User: The target is a bacterial single-stranded DNA-binding protein: MLNKVIIMGRITADPELKKTASDKELTSFSVAVDQPPRNGEKKADFFRCTAWGNTAGFISKYFKKGAMILLEGSMHNDDYTDDKGVKHDGMTMTVTSASFTGERKEDASSEV

The starting nanobody, numbered sequentially along its chain, is: QVQLVESGGGLVQAGDSLRLSCAASGRTGRIIVTGWFRQAPGKERERVASIIEAIGDTDYADSVKGRFTISRDNAKRTLYLQMNTLKPEDTAVYYCAAQNSGFRVYWGQGTQVTVSS

The predicted pose of the binder on its target:
């Protein structure tokens, strides 16, 4: 069986490094990937991402809101009820590799 | 409501093996980490073993490496701890735990493991 996802896009908020009760480090964040324009409209797909361990540390240290990032990993079903009782359905990318894209700071503009 | 129920504890002699089970019921949301913890009398609860659910990475306390194996059966929603070559120092109440993506932690009631010399 194969489950491989590769995306390149912009981080939508600063990734925070967190720890679980078992002392495992993680970071969760969203990446915006631009779609081709349709009917004159510009839209993005948004991907929820989670990285663990050293990858989480790398992402949280070097990537901030608006940064372009290249991610490799796998996509998983992800439903849950949050602590407010709100149910969420969807998918989350588990990141196994994160890379710089060579983008210069002045090229990291907001789109949307 | 979420319940975690441990089973398989008991009284054994040093060198014996036990297999603990933890069955989950109820809606937990997305579980990101599962694991086993233990607490001996007069001591703090300590991590024994854990799994990062999305990638299957396991981690163990140094005191149990090579002797204990954590595993799971997703079809049965059951977490296991195979404990080989048990020592008196492994005597404790063993708890399973599951943490969801909202960082809420669910705990079992615990199962006693007693290892006599």
């Amino acid at each position: 069986m194969l489950n491989k996802v590769i995306i390149m896009g912009r981080i939508t908020a600063d990734p925070e490094l967190k720890k679980t009760a078992s002392d495992k480090e993680l970071t969760s964040f969203s990446v915006a990937v631009d779609q081709p324009p349709r009917n004159g409209e510009k839209k993005a797909d948004f991907f929820r991402c989670t990285a663990w361990g050293n990858t989480a540390g790398f992402i949280s240290k070097y990537f901030k809101k608006g940064a372009m990032i290249l991610l490799e990993g796998s996509m998983h079903n992800d439903d849950y009820t949050d602590d407010k009782g709100v149910k969420h359905d969807g998918m989350t990318m588990t990141v196994t590799s994160a890379s710089f894209t060579g983008e210069r700071k002045e090229d990291a503009s907001s789109e949307v | 409501q979420v319940q975690l129920v441990e089973s398989g504890g008991g009284l054994v002699q040093a060198g014996d093996s036990l297999r603990l089970s933890c069955a989950a019921s109820g809606r937990t949301g997305r579980i990101i980490v599962t694991g086993w913890f233990r607490q001996a009398p007069g001591k703090e609860r300590e991590r024994v073993a854990s799994i990062i659910e999305a990638i299957g990475d396991t981690d163990y306390a140094d005191s149990v490496k090579g002797r204990f194996t954590i595993s799971r059966d997703n079809a049965k929603r059951t977490l296991y701890l195979q404990m080989n070559t048990l020592k008196p120092e492994d005597t404790a109440v063993y708890y399973c735990a599951a943490q969801n993506s909202g960082f809420r932690v669910y705990w079992g009631q615990g199962t006693q493991v007693t290892v006599s010399s």

Reply: All the structures and binding effects here come from computation, not experiment.

User: The first candidate combines I32->K in CDR1 with A54->F in CDR2. I32 grazes the target's T20, L26 and W52, and A54 its H76 and T94. What happens?

Reply: The predicted loss is large, so the starting design remains the incumbent. No reliable binding arrangement emerges. A charge beside nonpolar groups could be responsible, as could crowding by phenylalanine.

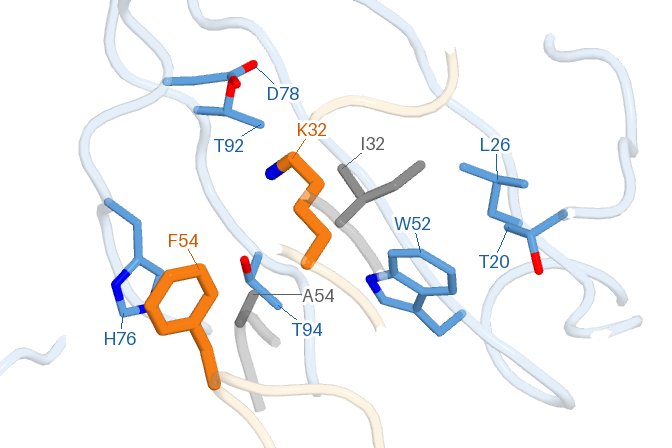
I32->K and A54->F near target L26, W52 and H76, with old side chains gray, new ones orange and target residues blue. Here and below, any dashes link polar atoms that lie close in one sampled model; the text follows the consensus of the predictions, so the two can differ.

User: What about G29->I in CDR1, where glycine brushes the target's Y80 and T81?

Reply: Predicted binding is essentially unchanged, and the incumbent stays. I29 only skims Y80, probably too little to matter. Elsewhere, binder S101 gains a hydrogen bond to target D78, while binder I55 leaves target T94.

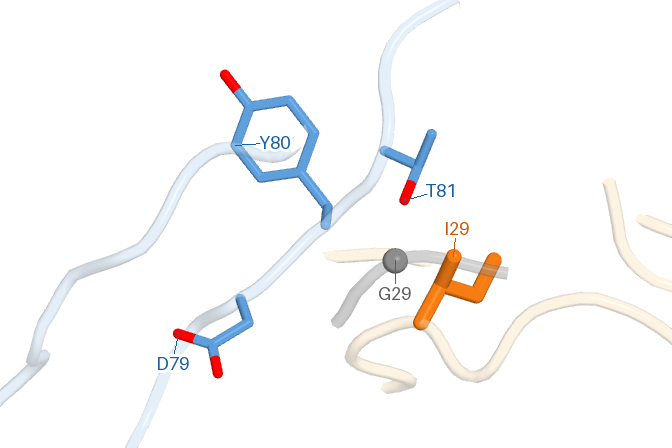
G29->I beside target D79, Y80 and T81.

User: Suppose G29->D comes with R30->P. Beside that lightly touching glycine, R30 rests against the target's D78 and Y80 and forms a salt bridge with D78.

Reply: That gives a predicted loss, and neither is kept. D29 meets target Y80, P30 lies against D78, D79 and Y80, and framework R47 hydrogen-bonds to the backbone of target S22. The salt bridge is gone, however, and adding negative charge near an acidic loop may also hurt.

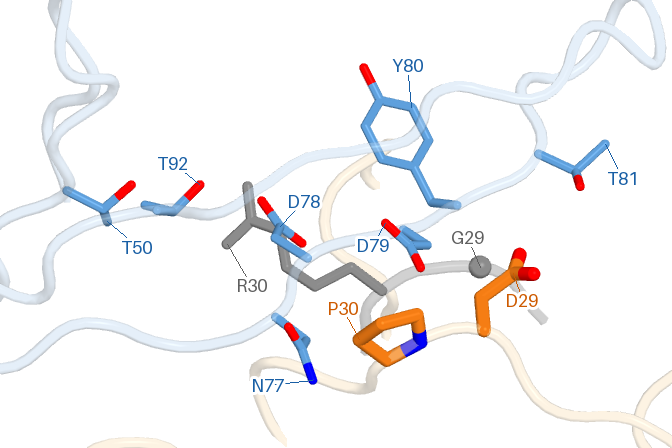
G29->D and R30->P near target D78, D79 and Y80.

User: Next are E53->R in CDR2 and Q99->E in CDR3. E53 has no lasting contact, while Q99 touches the target's T20 and A21 and hydrogen-bonds to the A21 backbone.

Reply: A predicted gain makes this the new incumbent. R53 just reaches target N77 and D78, and E99 keeps the T20 contact and the hydrogen bond. Arginine may suit the acidic loop, and glutamate the lysine-rich stretch around T20, but neither can be credited separately.

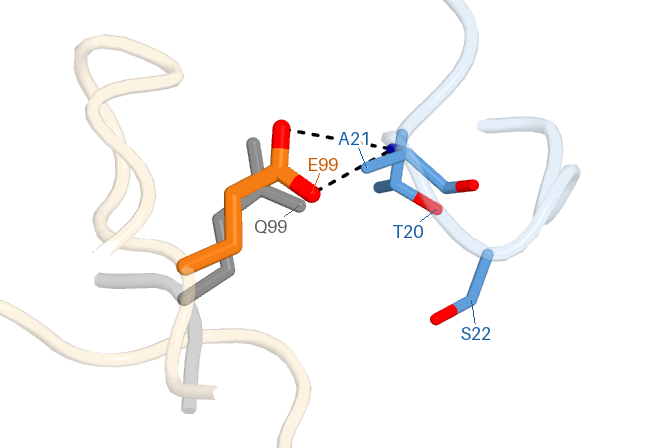
Q99->E beside target T20, A21 and S22.

User: How do R27->K and I32->D fare in CDR1? R27 leans on the target's T81, and I32 on its W52.

Reply: They bring a large predicted loss and are dropped. The model finds no convincing placement for the nanobody. Lysine preserves the charge at 27, so I suspect the aspartate, which is costly to bury against tryptophan, though it is not isolated here.

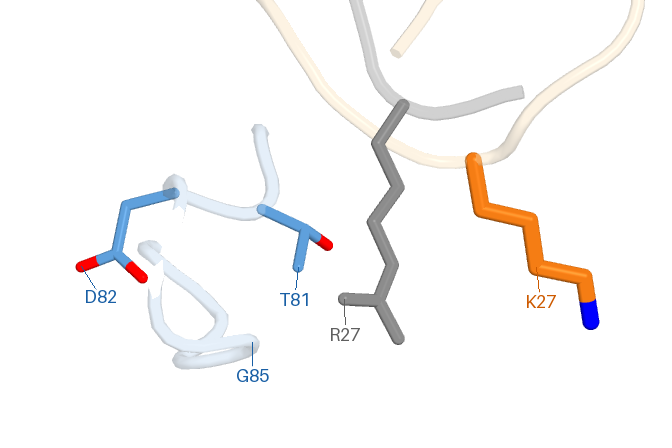
R27->K near target T81, D82 and G85, with the variant laid onto the earlier design's pose.

User: And I32->V with I52->V in CDR2? Both isoleucines contact the target's W52, and the binder's I52 also meets target K24.

Reply: The incumbent stands, as the predicted loss is again large. No dependable complex is modelled. Each valine is only one carbon smaller, which suggests that the fit around the tryptophan needs the reach of one or both isoleucines.

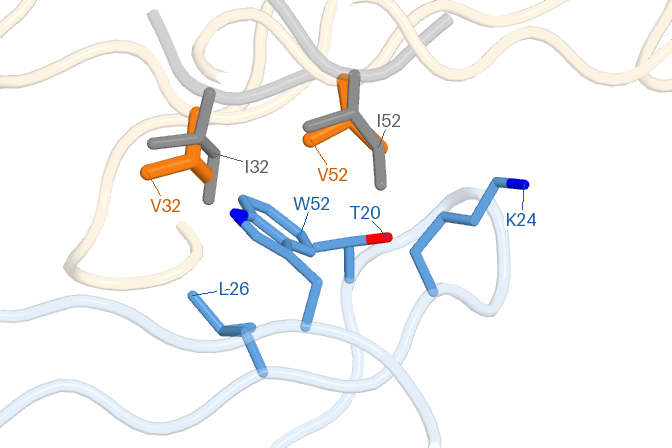
I32->V and I52->V around target K24, L26 and W52.

User: Now take I55->P in CDR2 and F103->L in CDR3. I55 sits against the target's T94, and F103 against its K18 and L26.

Reply: The prediction is about even, so neither carries forward. P55 still meets T94, while L103 keeps K18 but loses L26. The backbone of binder A54 gains a hydrogen bond to T94, and binder D59 nestles against target K24, perhaps offsetting that loss.

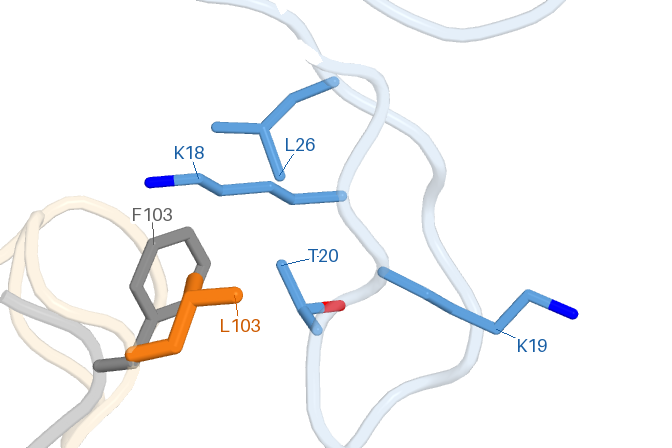
F103->L beside target K18, K19, T20 and L26.

User: What does V33->I do alone? This CDR1 valine touches the target's T20 and W52.

Reply: It yields a predicted gain and joins the incumbent. I33 holds both contacts and extends to target K24, although binder I52 lets go of that lysine. The extra carbon probably fills the space between these residues better.

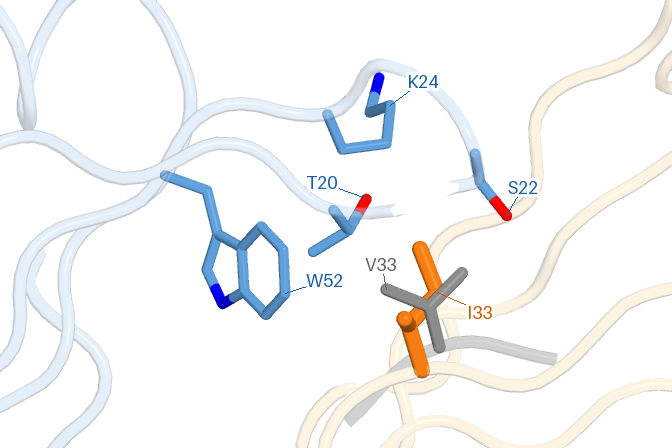
V33->I among target T20, K24 and W52.

User: The next substitution is R30->M. The arginine pairs with the target's D78, touches Y80, and now also lies against the similarly charged R48.

Reply: The result is a predicted loss, so R30 stays. M30 retains only Y80, while binder R27 leaves target G85 and nears the like charge of K87. The salt bridge is apparently worth more than any relief from repulsion by R48.

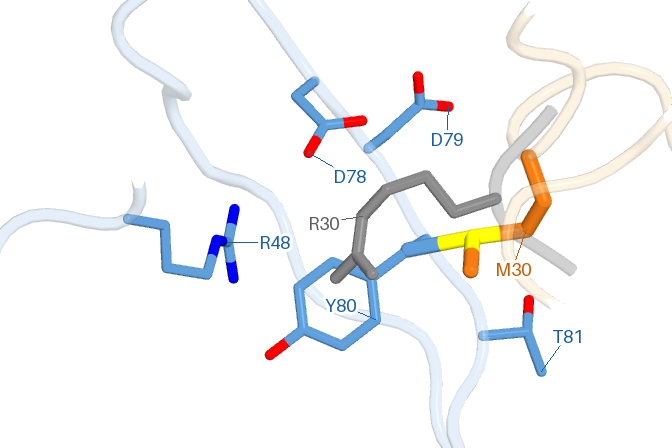
R30->M near target R48, D78 and Y80.

User: What about I32->T, with I32 now resting on the target's L26 and W52?

Reply: This is a predicted loss, and the incumbent holds. T32 keeps W52 but misses L26, despite a new contact between binder V105 and target A21. Threonine is shorter and more polar, so a need for nonpolar bulk would fit this and every earlier substitution at 32.

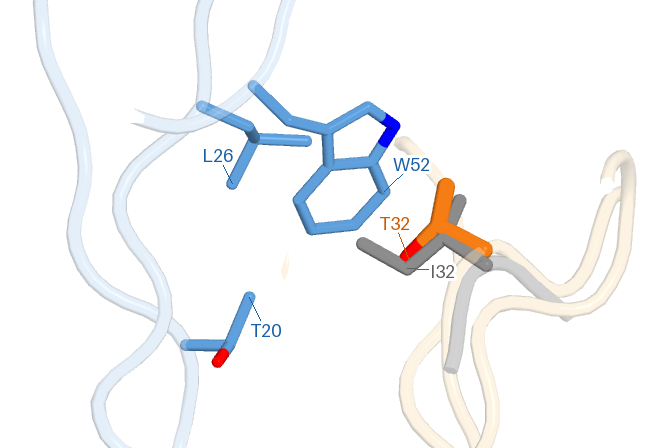
I32->T beside target T20, L26 and W52.

User: Consider I55->V with D59->Y, both in CDR2. I55 contacts the target's H76 and T94, and D59 forms a salt bridge with its K24.

Reply: Together they produce a predicted loss and are set aside. V55 keeps both partners, while Y59 lies along K24 without pairing with its charge. The missing salt bridge is the likelier cause, though the smaller valine may contribute.

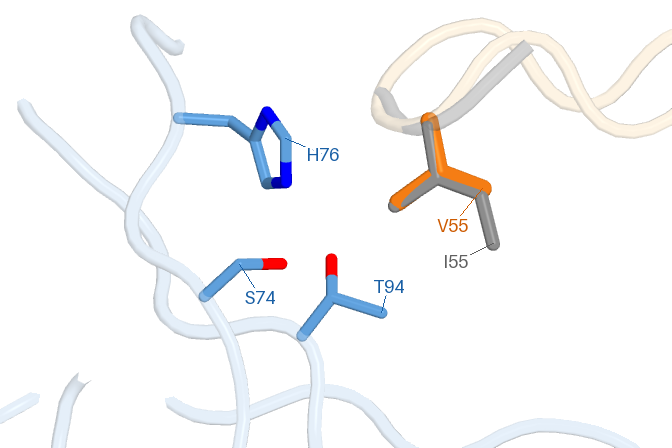
I55->V near target S74, H76 and T94.

User: Then come A54->V and F103->M. A54 touches the target's H76 and hydrogen-bonds to it through its own backbone, while F103 lies on target K18 and L26.

Reply: The pair becomes the incumbent with a predicted gain. V54 contacts H76 and D78 without that hydrogen bond, and M103 stretches along target K18, K19 and T20. Binder R53 now forms a salt bridge with D78 and a hydrogen bond to the target's D79 backbone, and binder R27 reaches target K84. Binder R30 loses its close packing with target R48 and D78, and I32 with target W52. Valine may help seat CDR2, and flexible methionine may follow the strand better, but their shares are unresolved.

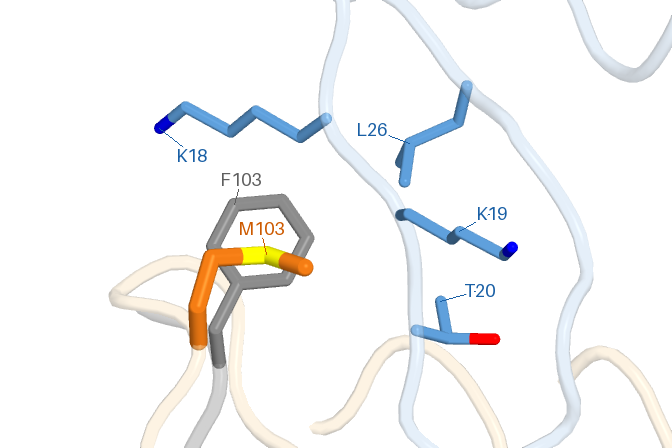
F103->M along target K18, K19, T20 and L26.

User: What follows from R30->E? R30 still pairs with the target's D78 and touches Y80, close to R48.

Reply: A large predicted loss rules out keeping it. E30 finds no stable partner, and the nanobody shifts. Binder R27 comes off target D83, K84 and G85, while I32 picks up target W52 and M103 target L26. Repulsion from D78 probably outweighs any attraction to R48.

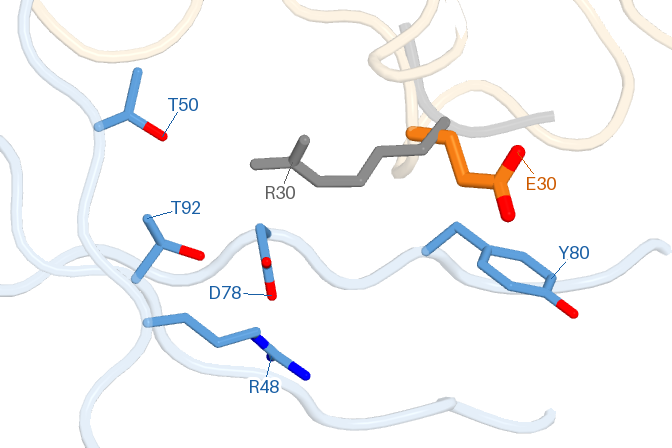
R30->E near target R48, D78 and Y80.

User: How about V54->P with E99->D? V54 sits against the target's H76 and D78, while E99 touches T20 and hydrogen-bonds to the A21 backbone.

Reply: The candidate shows a large predicted loss and is discarded. Its position on the target is too uncertain to read contacts from. Proline might distort CDR2, or the shorter aspartate might fall short of A21.

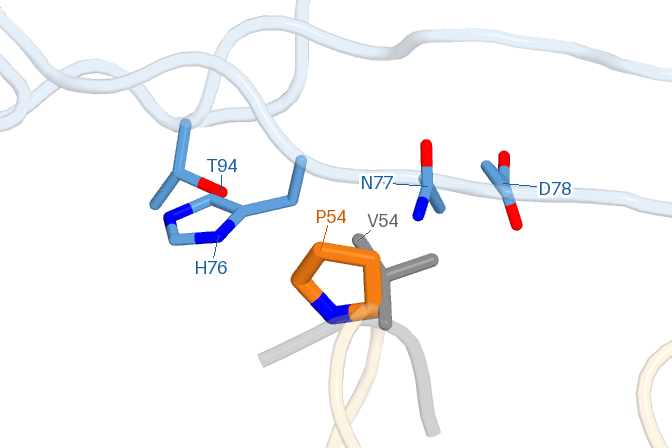
V54->P near target H76, N77, D78 and T94.

User: Suppose R53->S accompanies V54->A. R53 engages the target's D78 and the D79 backbone, and V54 touches H76 and D78.

Reply: The incumbent is retained, since this is a predicted loss. S53 makes no lasting contact, and A54 regains its backbone hydrogen bond to H76. Binder V105 leaves target A21, while binder R27, R30 and I33 settle against target D82, D78 and W52, respectively. These additions seemingly cannot replace CDR2's hold on D78.

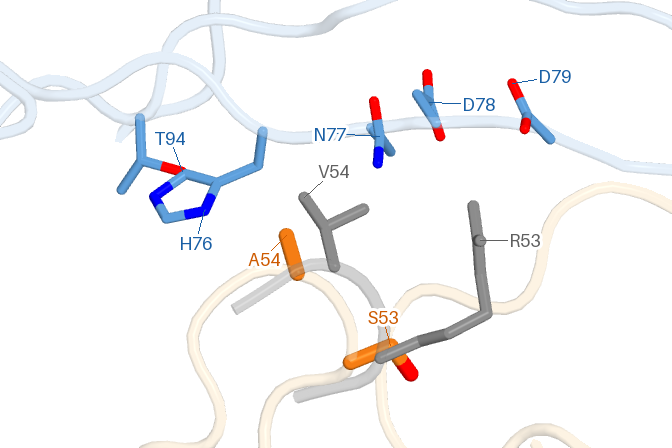
R53->S and V54->A near target H76, D78 and D79.

User: What about G29->L with R53->Y? G29 skims the target's T81, D82 and D83, and R53 has its salt bridge to D78 and hydrogen bond to the D79 backbone.

Reply: A predicted loss leaves the incumbent in place. L29 meets D82, but Y53 has no consistent partner. Binder R27 also slips off target K84 and G85, and V105 off target A21. As with serine, losing the charge at 53 is a plausible cause, though leucine could also disturb CDR1.

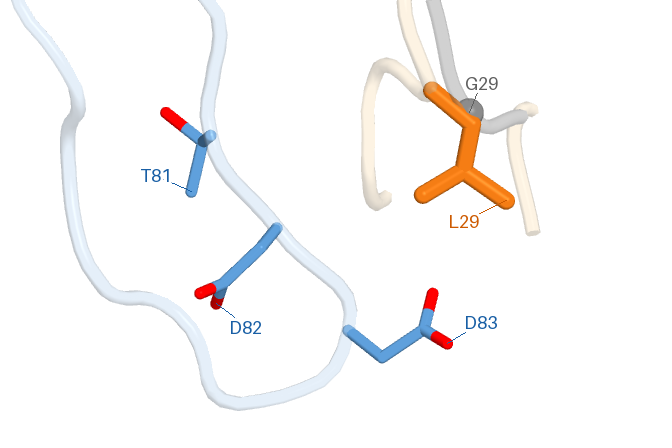
G29->L beside target T81, D82 and D83.

User: Which design is best overall?

Reply: The incumbent carrying V33->I, E53->R, A54->V, Q99->E and F103->M shows a large predicted gain over the start, with a confidently modelled interface. Its sequence is: QVQLVESGGGLVQAGDSLRLSCAASGRTGRIIITGWFRQAPGKERERVASIIRVIGDTDYADSVKGRFTISRDNAKRTLYLQMNTLKPEDTAVYYCAAENSGMRVYWGQGTQVTVSS

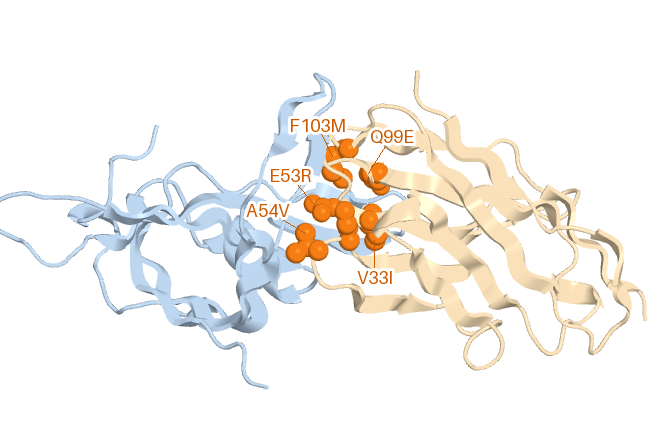
The final complex, with the target pale blue, the binder pale orange and side chains that differ from the start as orange spheres.

User: What does this target want from a binder?

Reply: The predictions favor positive charge facing the target's D78, supplied by arginines at binder positions 30 and 53. The evidence is clearest at 30, where even the nearby target R48 does not make a neutral or acidic replacement pay. An aspartate at binder position 59 complements target K24.

Around target T20, K24, L26 and W52, they favor full-sized nonpolar side chains, with isoleucine at binder positions 32, 33 and 52. Substitutions made alone support 32 and 33. Binder V54 and I55 cover target H76, while E99 bonds to the target's A21 backbone and M103 follows K18 to T20, although support for these comes only from paired substitutions. Added bulk at binder position 29 shows no predicted benefit.

The predictions argue against shorter or polar residues at 32 and against giving up the salt bridges, especially by placing an acid opposite D78. Proline or phenylalanine at 54 and aspartate at 99 also warrant caution, since each appears only in a pair with a large predicted loss.